# Antibody substitutions at an exposed loop surface of a bacterial carrier domain

An exposed stretch of loop that mixes carboxylates, amides and aromatic rings poses a difficult problem for a binder, which must cover the nonpolar patches while compensating for the water it strips from the polar groups. The target here, a bacterial carrier domain-containing protein, presents such a site to an antibody Fv. All structures and outcomes below come from computation, and none rests on a binding measurement.

Target sequence: MITERLKKVILGELNLDDYYFQDSTTANLVPGWDSLKHIAILASIEKEYGIRFKSLEVIRLKNLGQLQELVARKVEEESERKGE

Starting design: VH: EVQLLESGGGLVQPGGSLRLSCAASGFTIRSYVMSWVRQAPGKGLEWVSSINDGNGNTYYADSVKGRFTISRDNSKNTLYLQMNSLRAEDTAVYYCARILIFKKGQKSGTDVWGQGTTVTVSS VL: QAVLTQPASLSASPGASASLTCTLRSGDSVGDSSIYWYQQKPGSPPQYLLRYYSDSKKQQGSGVPSRFSGSKDASANAGILLISGLQSEDEADYYCMIRVNIALVFGGGTKLTVL

The two are predicted to dock like this:
Amino acid sequence: MITERLKKVILGELNLDDYYFQDSTTANLVPGWDSLKHIAILASIEKEYGIRFKSLEVIRLKNLGQLQELVARKVEEESERKGE
Amino acid sequence: EVQLLESGGGLVQPGGSLRLSCAASGFTIRSYVMSWVRQAPGKGLEWVSSINDGNGNTYYADSVKGRFTISRDNSKNTLYLQMNSLRAEDTAVYYCARILIFKKGQKSGTDVWGQGTTVTVSS
Amino acid sequence: QAVLTQPASLSASPGASASLTCTLRSGDSVGDSSIYWYQQKPGSPPQYLLRYYSDSKKQQGSGVPSRFSGSKDASANAGILLISGLQSEDEADYYCMIRVNIALVFGGGTKLTVL
């Protein structure tokens, strides 16, 4: 399930007040989510969460459920790095 | 004035084909998500298909996937629904619609619906 | 199990209030959904009434009177359309709808009779 935090970032970049996302949602299902917006959305997620995606991680994403899982993993990795 | 006008409904036998048209005026259909919604006699509303703004990606309800094709002709500002392999359960009034998707800060709005065109699938 | 469940019919007197419910299936949460409401009179297409997500995220349809309002009952997992000060012209079918990605999911509809 996509978190409200992630949903807010995506909706903010798309200038949408409402859109219901599922784990199976792909970017091409969402109005206004073109290739330029895709880049902007990922950058906004990196800024919001204080994380950085690798290009291979992004290319392998199939849907928003996988994006949420990647975000959670990257946040955990960043927290472990700082806790050292 | 924003309007949608459907046409192309009629009587067709099971297994047949029919093409619905929806002429739009007062706005550019390429700039909006456009949808077909149907209503069987005495029944509720059922989403059939949508086509995305800009990129033109298409989406279908499971009940029609593989049989129906939504498309648009931007030069004619017209939406289409090609219906193949028709079944009795496809009998309905078919509405063309521009369904609201609220933007941030938008306080009000309205949908645009056509008056519908009737498709009857009967032996 | 249907995604959205509405009672088939409801009756109320002129001047009274009607409370129309739209219950989400088990496994879906009303708190996560915008509930859209539509009015349909015989022989006409549906007309958008309002959207309700929360008190801070809601939109009335253009020209829809303020006596139409939306809310949610979290304990019942339901969206609610309240129509106050009922008038004879409010007699119609009422549909709830949620958007799941690009797909639209409608309830079965409630026929409101004003007697």

Residues are numbered sequentially along each chain, and antibody positions are labelled heavy-chain or light-chain. In the starting model, CDR-H3 forms backbone hydrogen bonds with target Asn15 and Asp17, while the other heavy-chain loops meet target Asn28, Leu29 and Pro31. The light chain mainly faces the target from Asp17 to Thr25. Each variant is made from, and compared with, the baseline, meaning the best design up to that point.

## The surface from target Tyr20 to Pro31

Light-chain Ser33→Val is predicted to strengthen binding greatly. The serine in CDR-L1 has no lasting contact with the target, whereas valine rests against target Tyr20. Its neighbours engage the same tyrosine, light-chain Asp28 through a hydrogen bond and light-chain Asp32 through packing. Meanwhile, light-chain Arg51 loses its salt bridge to target Asp18 but gains packing against target Asp17, and light-chain Gln59 loses its hydrogen bond to that Asp17. Covering the aromatic ring with a nonpolar side chain probably outweighs these polar losses. This variant becomes the baseline.

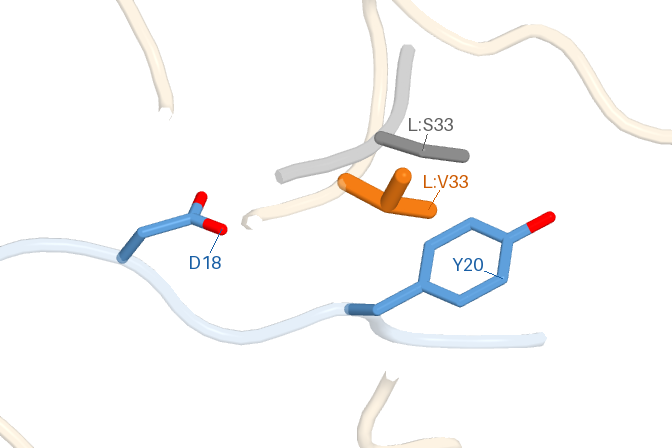
Light-chain Ser33→Val is shown near target Asp18 and Tyr20, with the old side chain in gray, the new one in orange and target residues in blue. The close-ups each come from a single predicted structure, whose polar contacts are dashed; the text counts only contacts that most of the models share.

With heavy-chain Val33→Thr + light-chain Val100→His, computed binding goes down sharply. The heavy-chain valine lies against target Pro31, which the similarly sized but more polar threonine only grazes. The light-chain histidine keeps the contacts with target Tyr20 and Gln22 and adds a hydrogen bond to the latter. Both substitutions put polar atoms where a nonpolar group meets the target, which may be costly, but their shares of the loss cannot be separated. Both valines stay.

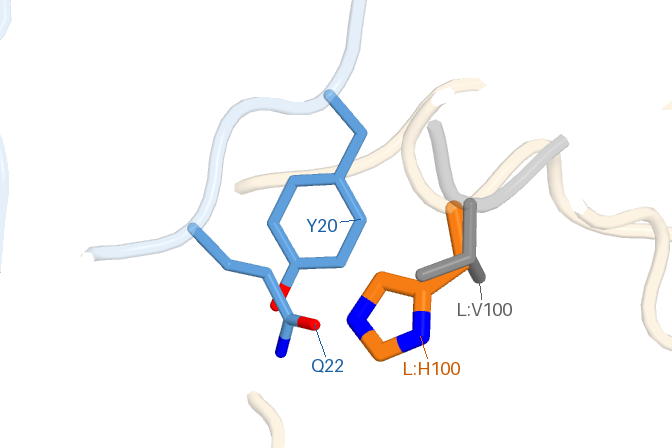
Light-chain Val100→His is shown with target Tyr20 and Gln22.

Heavy-chain Asn57→Ala improves predicted binding. The asparagine in CDR-H2 makes only marginal contact with target Asn28, while the smaller alanine fits against it. Heavy-chain Asn52 also gains a hydrogen bond to the backbone of target Val30, and light-chain Ile102 comes to lie against target Leu29. A plausible reading is that the shorter side chain lets the antibody settle closer to this loop. The alanine is carried forward.

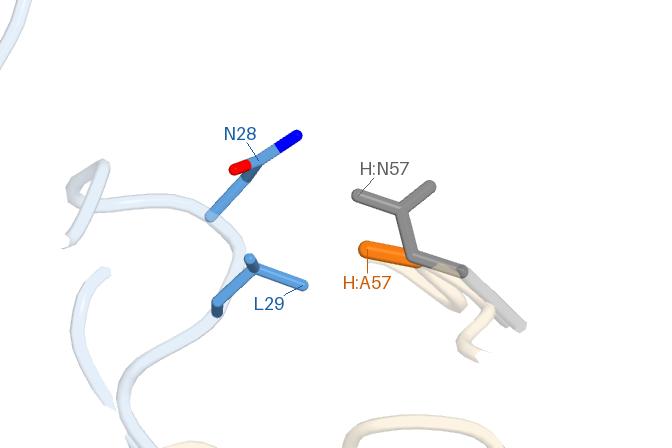
Heavy-chain Asn57→Ala appears beside target Asn28 and Leu29.

## The segment from target Asn15 to Asp18

Light-chain Tyr53→Trp is expected to hurt binding. Either ring at this CDR-L2 position sits against target Asp18, so the contacts do not explain the loss. The larger indole may simply fit less well, and the tyrosine is retained.

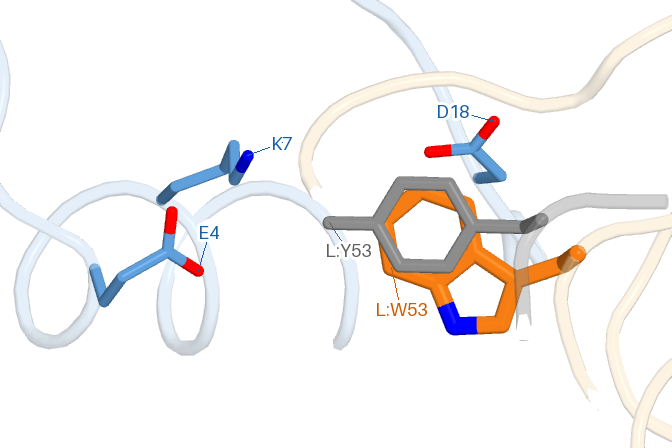
Light-chain Tyr53→Trp is drawn with target Glu4, Lys7 and Asp18.

After heavy-chain Lys103→Arg, predicted binding is essentially unchanged. The lysine in CDR-H3 skims target Asn15, Leu16 and Asp17, and arginine makes firmer contact with the leucine. The positive charge is conserved, and the added packing appears to be worth little. The baseline keeps lysine.

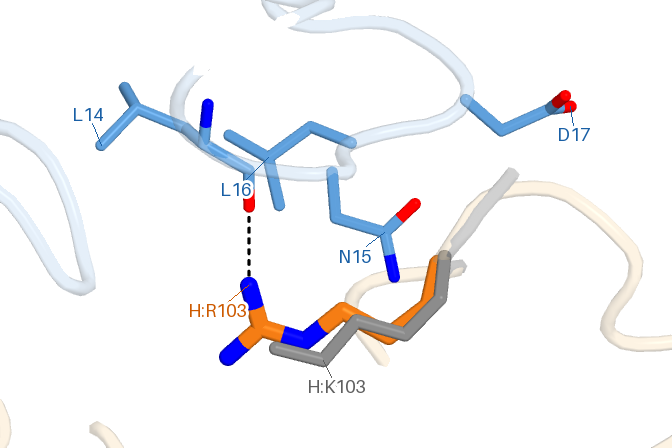
Heavy-chain Lys103→Arg is shown alongside target Leu14, Asn15, Leu16 and Asp17.

Heavy-chain Lys104→Arg leaves computed binding about level. Both residues lie along target Asn15 and Leu16 and form a main-chain hydrogen bond with the backbone of that asparagine. Such a bond needs no particular side chain, which may account for the tolerance. The substitution is not adopted.

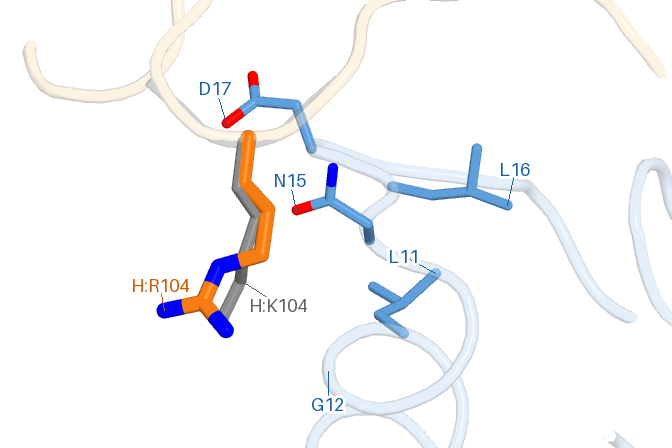
Heavy-chain Lys104→Arg appears with target Leu11, Gly12, Asn15, Leu16 and Asp17.

## Polar contacts across both chains

Heavy-chain Asp53→Phe is predicted to weaken binding. The aspartate in CDR-H2 rests against target Pro31 and hydrogen-bonds to the backbone of target Gly32. Phenylalanine touches both residues, but its ring cannot form that bond. From this variant alone, either the missing bond or the added nonpolar bulk could be responsible. Aspartate stays.

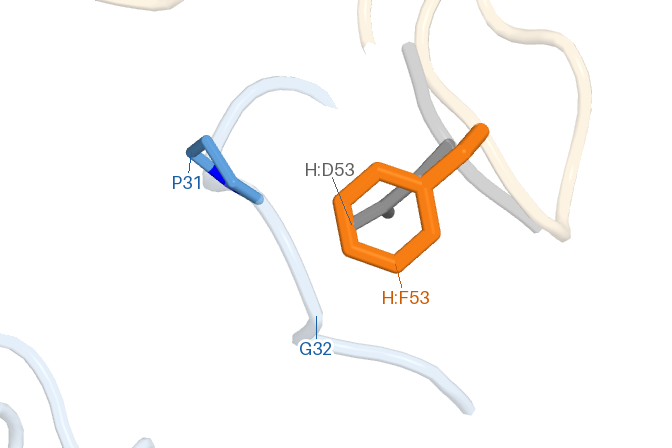
Heavy-chain Asp53→Phe is shown at target Pro31 and Gly32.

For light-chain Asn101→Ser, predicted binding is about the same. The backbone hydrogen bond from this CDR-L3 position to target Tyr19 persists. Serine gives up the hydrogen bond and packing with target Thr25 and instead bonds to the backbone of target Leu29, in what seems an even exchange. The baseline retains asparagine.

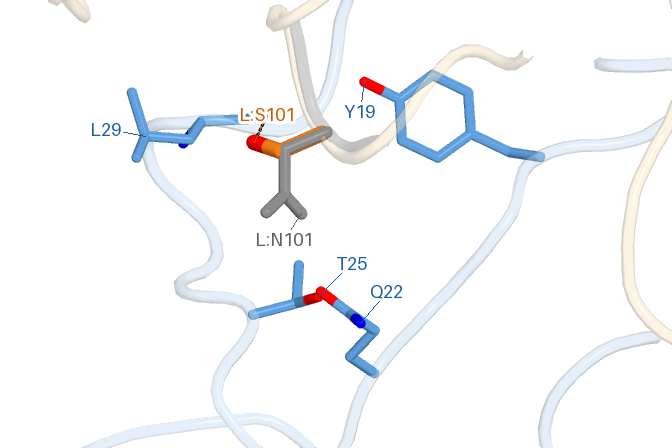
Light-chain Asn101→Ser is drawn among target Tyr19, Gln22, Thr25 and Leu29.

Light-chain Arg51→Lys reduces predicted binding. This framework position forms a salt bridge with target Asp17 in either case, but in the variant light-chain Lys57 no longer lies against that aspartate. Charge alone therefore seems insufficient, and the broad, flat guanidinium group may hold the carboxylate and its neighbours in a better arrangement. Arginine is kept.

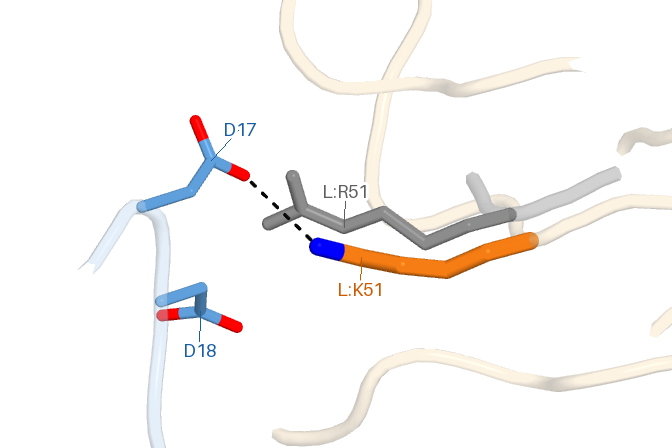
Light-chain Arg51→Lys appears next to target Asp17 and Asp18.

Heavy-chain Asp53→Ser + heavy-chain Lys104→Arg has no appreciable effect on computed binding. Serine loses the hydrogen bond to target Gly32 and only brushes that residue and target Pro31, while arginine reproduces the lysine's contacts. Because the arginine is neutral on its own, the aspartate's hydrogen bond appears dispensable. Nonpolar bulk thus becomes the likelier reason for the loss with phenylalanine. Neither substitution is carried forward.

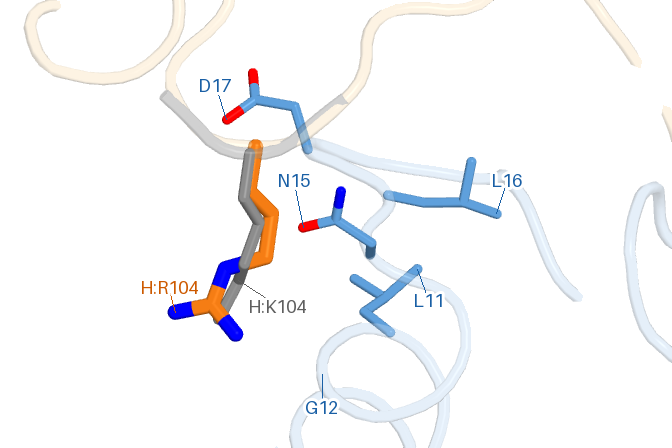
Heavy-chain Lys104→Arg is shown near target Asn15, Leu16 and Asp17.

## The interface rim and CDR-H3

With heavy-chain Asn55→Ala + light-chain Asp28→Ile, computed binding goes up. The heavy-chain asparagine has glancing contact with target Asn28 and Trp33, and alanine has no persistent contact at all. At the light-chain position, aspartate and isoleucine both only just reach target Tyr20. Direct contacts therefore do not account for the gain. Removing poorly paired polar groups, or a negative charge near an acidic target surface, might contribute, but neither substitution can be credited alone. Both enter the baseline.

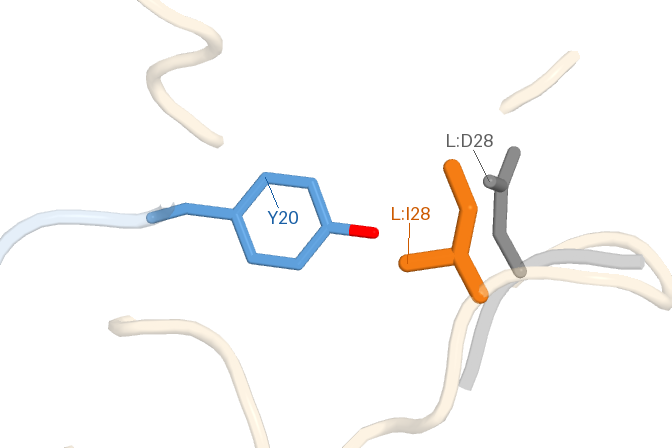
Light-chain Asp28→Ile is drawn beside target Tyr20.

Heavy-chain Phe102→Asn is predicted to weaken binding. The hydrogen bond between its backbone and that of target Asp17 survives, but the adjacent heavy-chain Ile101 loses its contact with target Pro31. This suggests an indirect role for the phenyl ring, perhaps in supporting the shape of CDR-H3. Phenylalanine remains.

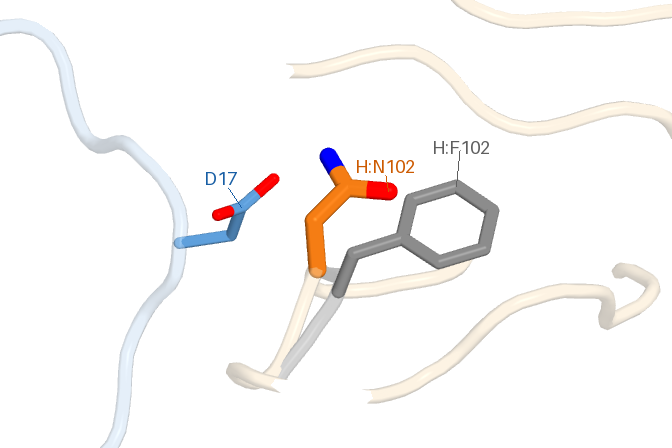
Heavy-chain Phe102→Asn appears with target Asp17.

Heavy-chain Lys104→His is expected neither to help nor to hurt appreciably. Histidine preserves the backbone pairing with target Asn15 and the packing along target Asn15 and Leu16. Since histidine is mostly uncharged at neutral pH, a positive charge seems unnecessary here. The baseline is unchanged.

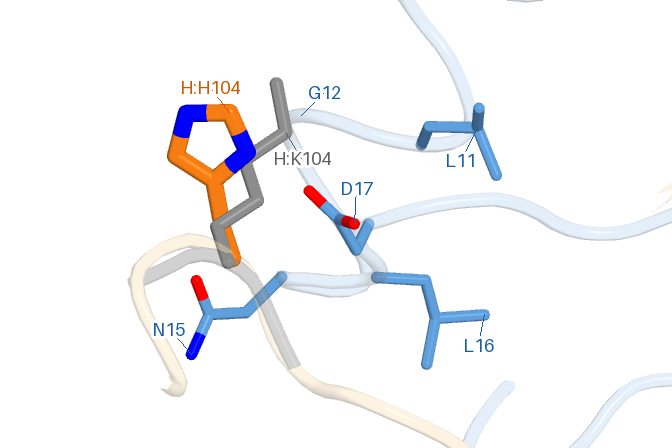
Heavy-chain Lys104→His is shown with target Leu11, Gly12, Asn15, Leu16 and Asp17.

Light-chain Asp32→Leu leaves predicted binding much as it is. Both side chains lie against target Tyr20. Leucine is nonpolar and removes a charge that sits near target Glu4 in the starting model, yet it adds no new contact. Greater hydrophobicity around this tyrosine is apparently not enough in itself, and aspartate is retained.

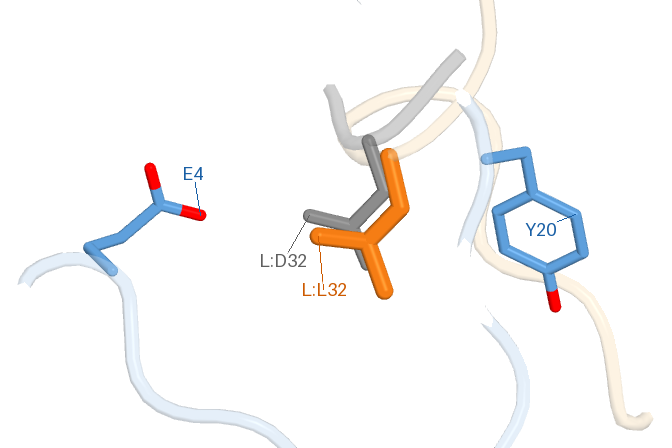
Light-chain Asp32→Leu is drawn with target Glu4 and Tyr20.

## Contacts with the target backbone

For heavy-chain Asp53→Ile + light-chain Lys57→His, predicted binding is reduced. Isoleucine touches target Gly32 but loses both the hydrogen bond to it and the packing against target Pro31. Histidine still lies against target Asp17, though it bonds to the side chain where lysine bonds to the backbone. Light-chain Asn101 also gains contact with target Leu29. The result fits a poor tolerance for nonpolar bulk at heavy-chain position 53, but the histidine could also be responsible. Neither is kept.

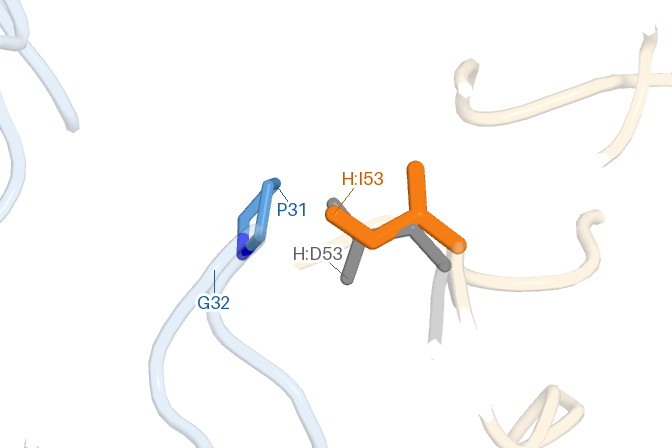
Heavy-chain Asp53→Ile appears at target Pro31 and Gly32.

Heavy-chain Asp53→Phe, now made in the baseline that carries heavy-chain Ala55 and light-chain Ile28, is predicted to weaken binding greatly. The ring again meets target Pro31 and Gly32 at the expense of the backbone hydrogen bond, and a new contact between light-chain Asn101 and target Leu29 does not compensate. The repeated loss supports the inference that a large nonpolar group suits this spot poorly, although the contacts do not show why the penalty is larger here. The baseline keeps aspartate.

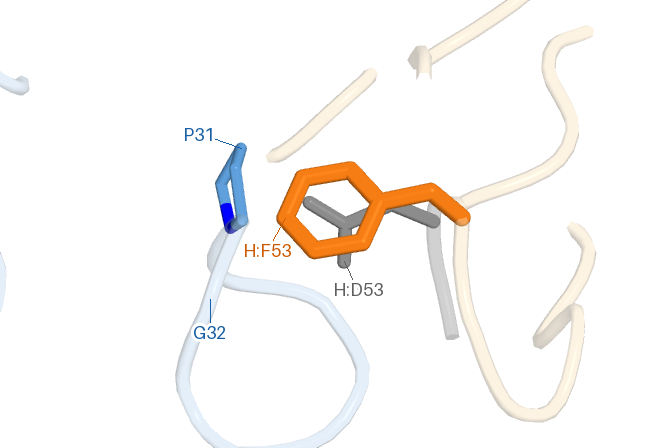
Heavy-chain Asp53→Phe is drawn next to target Pro31 and Gly32.

When heavy-chain Lys104→Arg is made in this same baseline, computed binding holds roughly steady. Arginine keeps the backbone bond to target Asn15 and the packing with target Asn15 and Leu16, and now also reaches target Gly12. The extra contact seems to add little, and lysine stays.

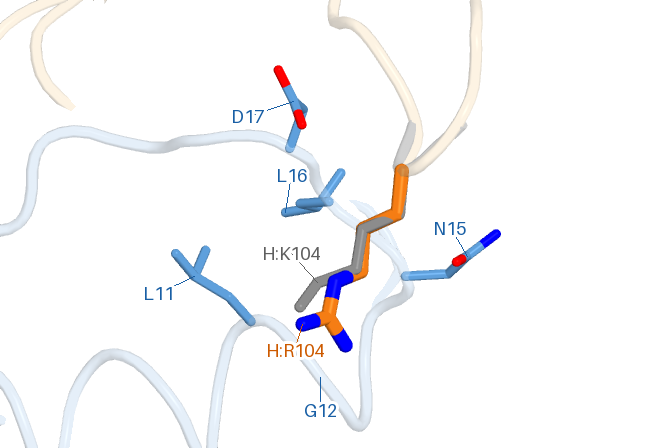
Heavy-chain Lys104→Arg is shown beside target Gly12, Asn15 and Leu16.

Heavy-chain Asn52→Met + light-chain Asn101→Val is expected to hurt binding. Methionine trades hydrogen bonds to the backbone of target Asn28 and Val30 for packing along target Leu29, Val30 and Pro31. Valine keeps the backbone bond to target Tyr19, adds a main-chain bond with target Tyr20 and touches target Gln22 and Leu29, but it loses the hydrogen bonds to target Gln22 and Thr25. Light-chain Ile102 also parts from target Leu29. The new packing probably fails to repay the lost amide interactions, though the cost cannot be assigned to either position. The variant is set aside.

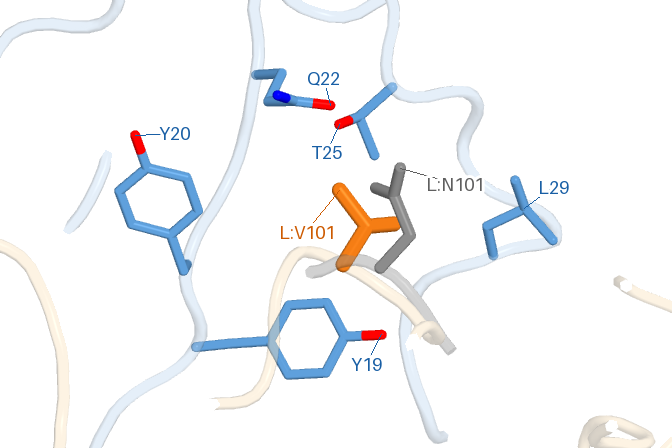
Light-chain Asn101→Val appears among target Tyr19, Tyr20, Gln22, Thr25 and Leu29.

## The whole interface

The best design overall carries light-chain Ser33→Val + heavy-chain Asn57→Ala + heavy-chain Asn55→Ala + light-chain Asp28→Ile. Its predicted binding is far stronger than that of the starting design, and its interface is modelled with confidence.

Final design: VH: EVQLLESGGGLVQPGGSLRLSCAASGFTIRSYVMSWVRQAPGKGLEWVSSINDGAGATYYADSVKGRFTISRDNSKNTLYLQMNSLRAEDTAVYYCARILIFKKGQKSGTDVWGQGTTVTVSS VL: QAVLTQPASLSASPGASASLTCTLRSGISVGDVSIYWYQQKPGSPPQYLLRYYSDSKKQQGSGVPSRFSGSKDASANAGILLISGLQSEDEADYYCMIRVNIALVFGGGTKLTVL

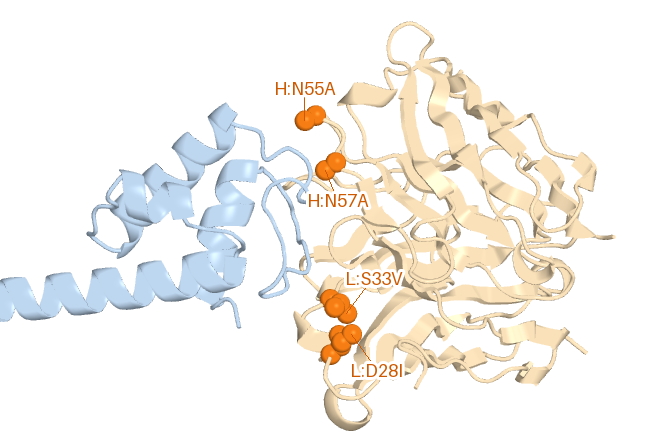
The final complex is shown with the target in pale blue, the antibody in pale orange and the side chains that differ from the start as orange spheres.

The predictions favor compact nonpolar side chains where they fit closely, above all light-chain Val33 against target Tyr20, and also heavy-chain Ala57 against target Asn28. Heavy-chain Val33 and Ile101 cover target Pro31, light-chain Val100 covers target Tyr20 and Gln22, and making both of those valines polar is strongly disfavored. At the rim, heavy-chain Ala55 and light-chain Ile28 are favored as a pair.

Around target Asp17 and Asp18, the models prefer arginine to lysine at light-chain position 51, tyrosine to tryptophan at light-chain position 53, and phenylalanine to asparagine at heavy-chain position 102. Heavy-chain position 104, which pairs with the target through its backbone, accepts lysine, arginine or histidine about equally.

Along the target loop from Thr25 to Gly32, the predictions favor keeping small polar residues: asparagine at heavy-chain position 52, aspartate or serine at heavy-chain position 53, and asparagine or serine at light-chain position 101. The changes to avoid there are replacing both asparagines with nonpolar residues and placing a bulky hydrophobic side chain at heavy-chain position 53, opposite target Pro31 and Gly32.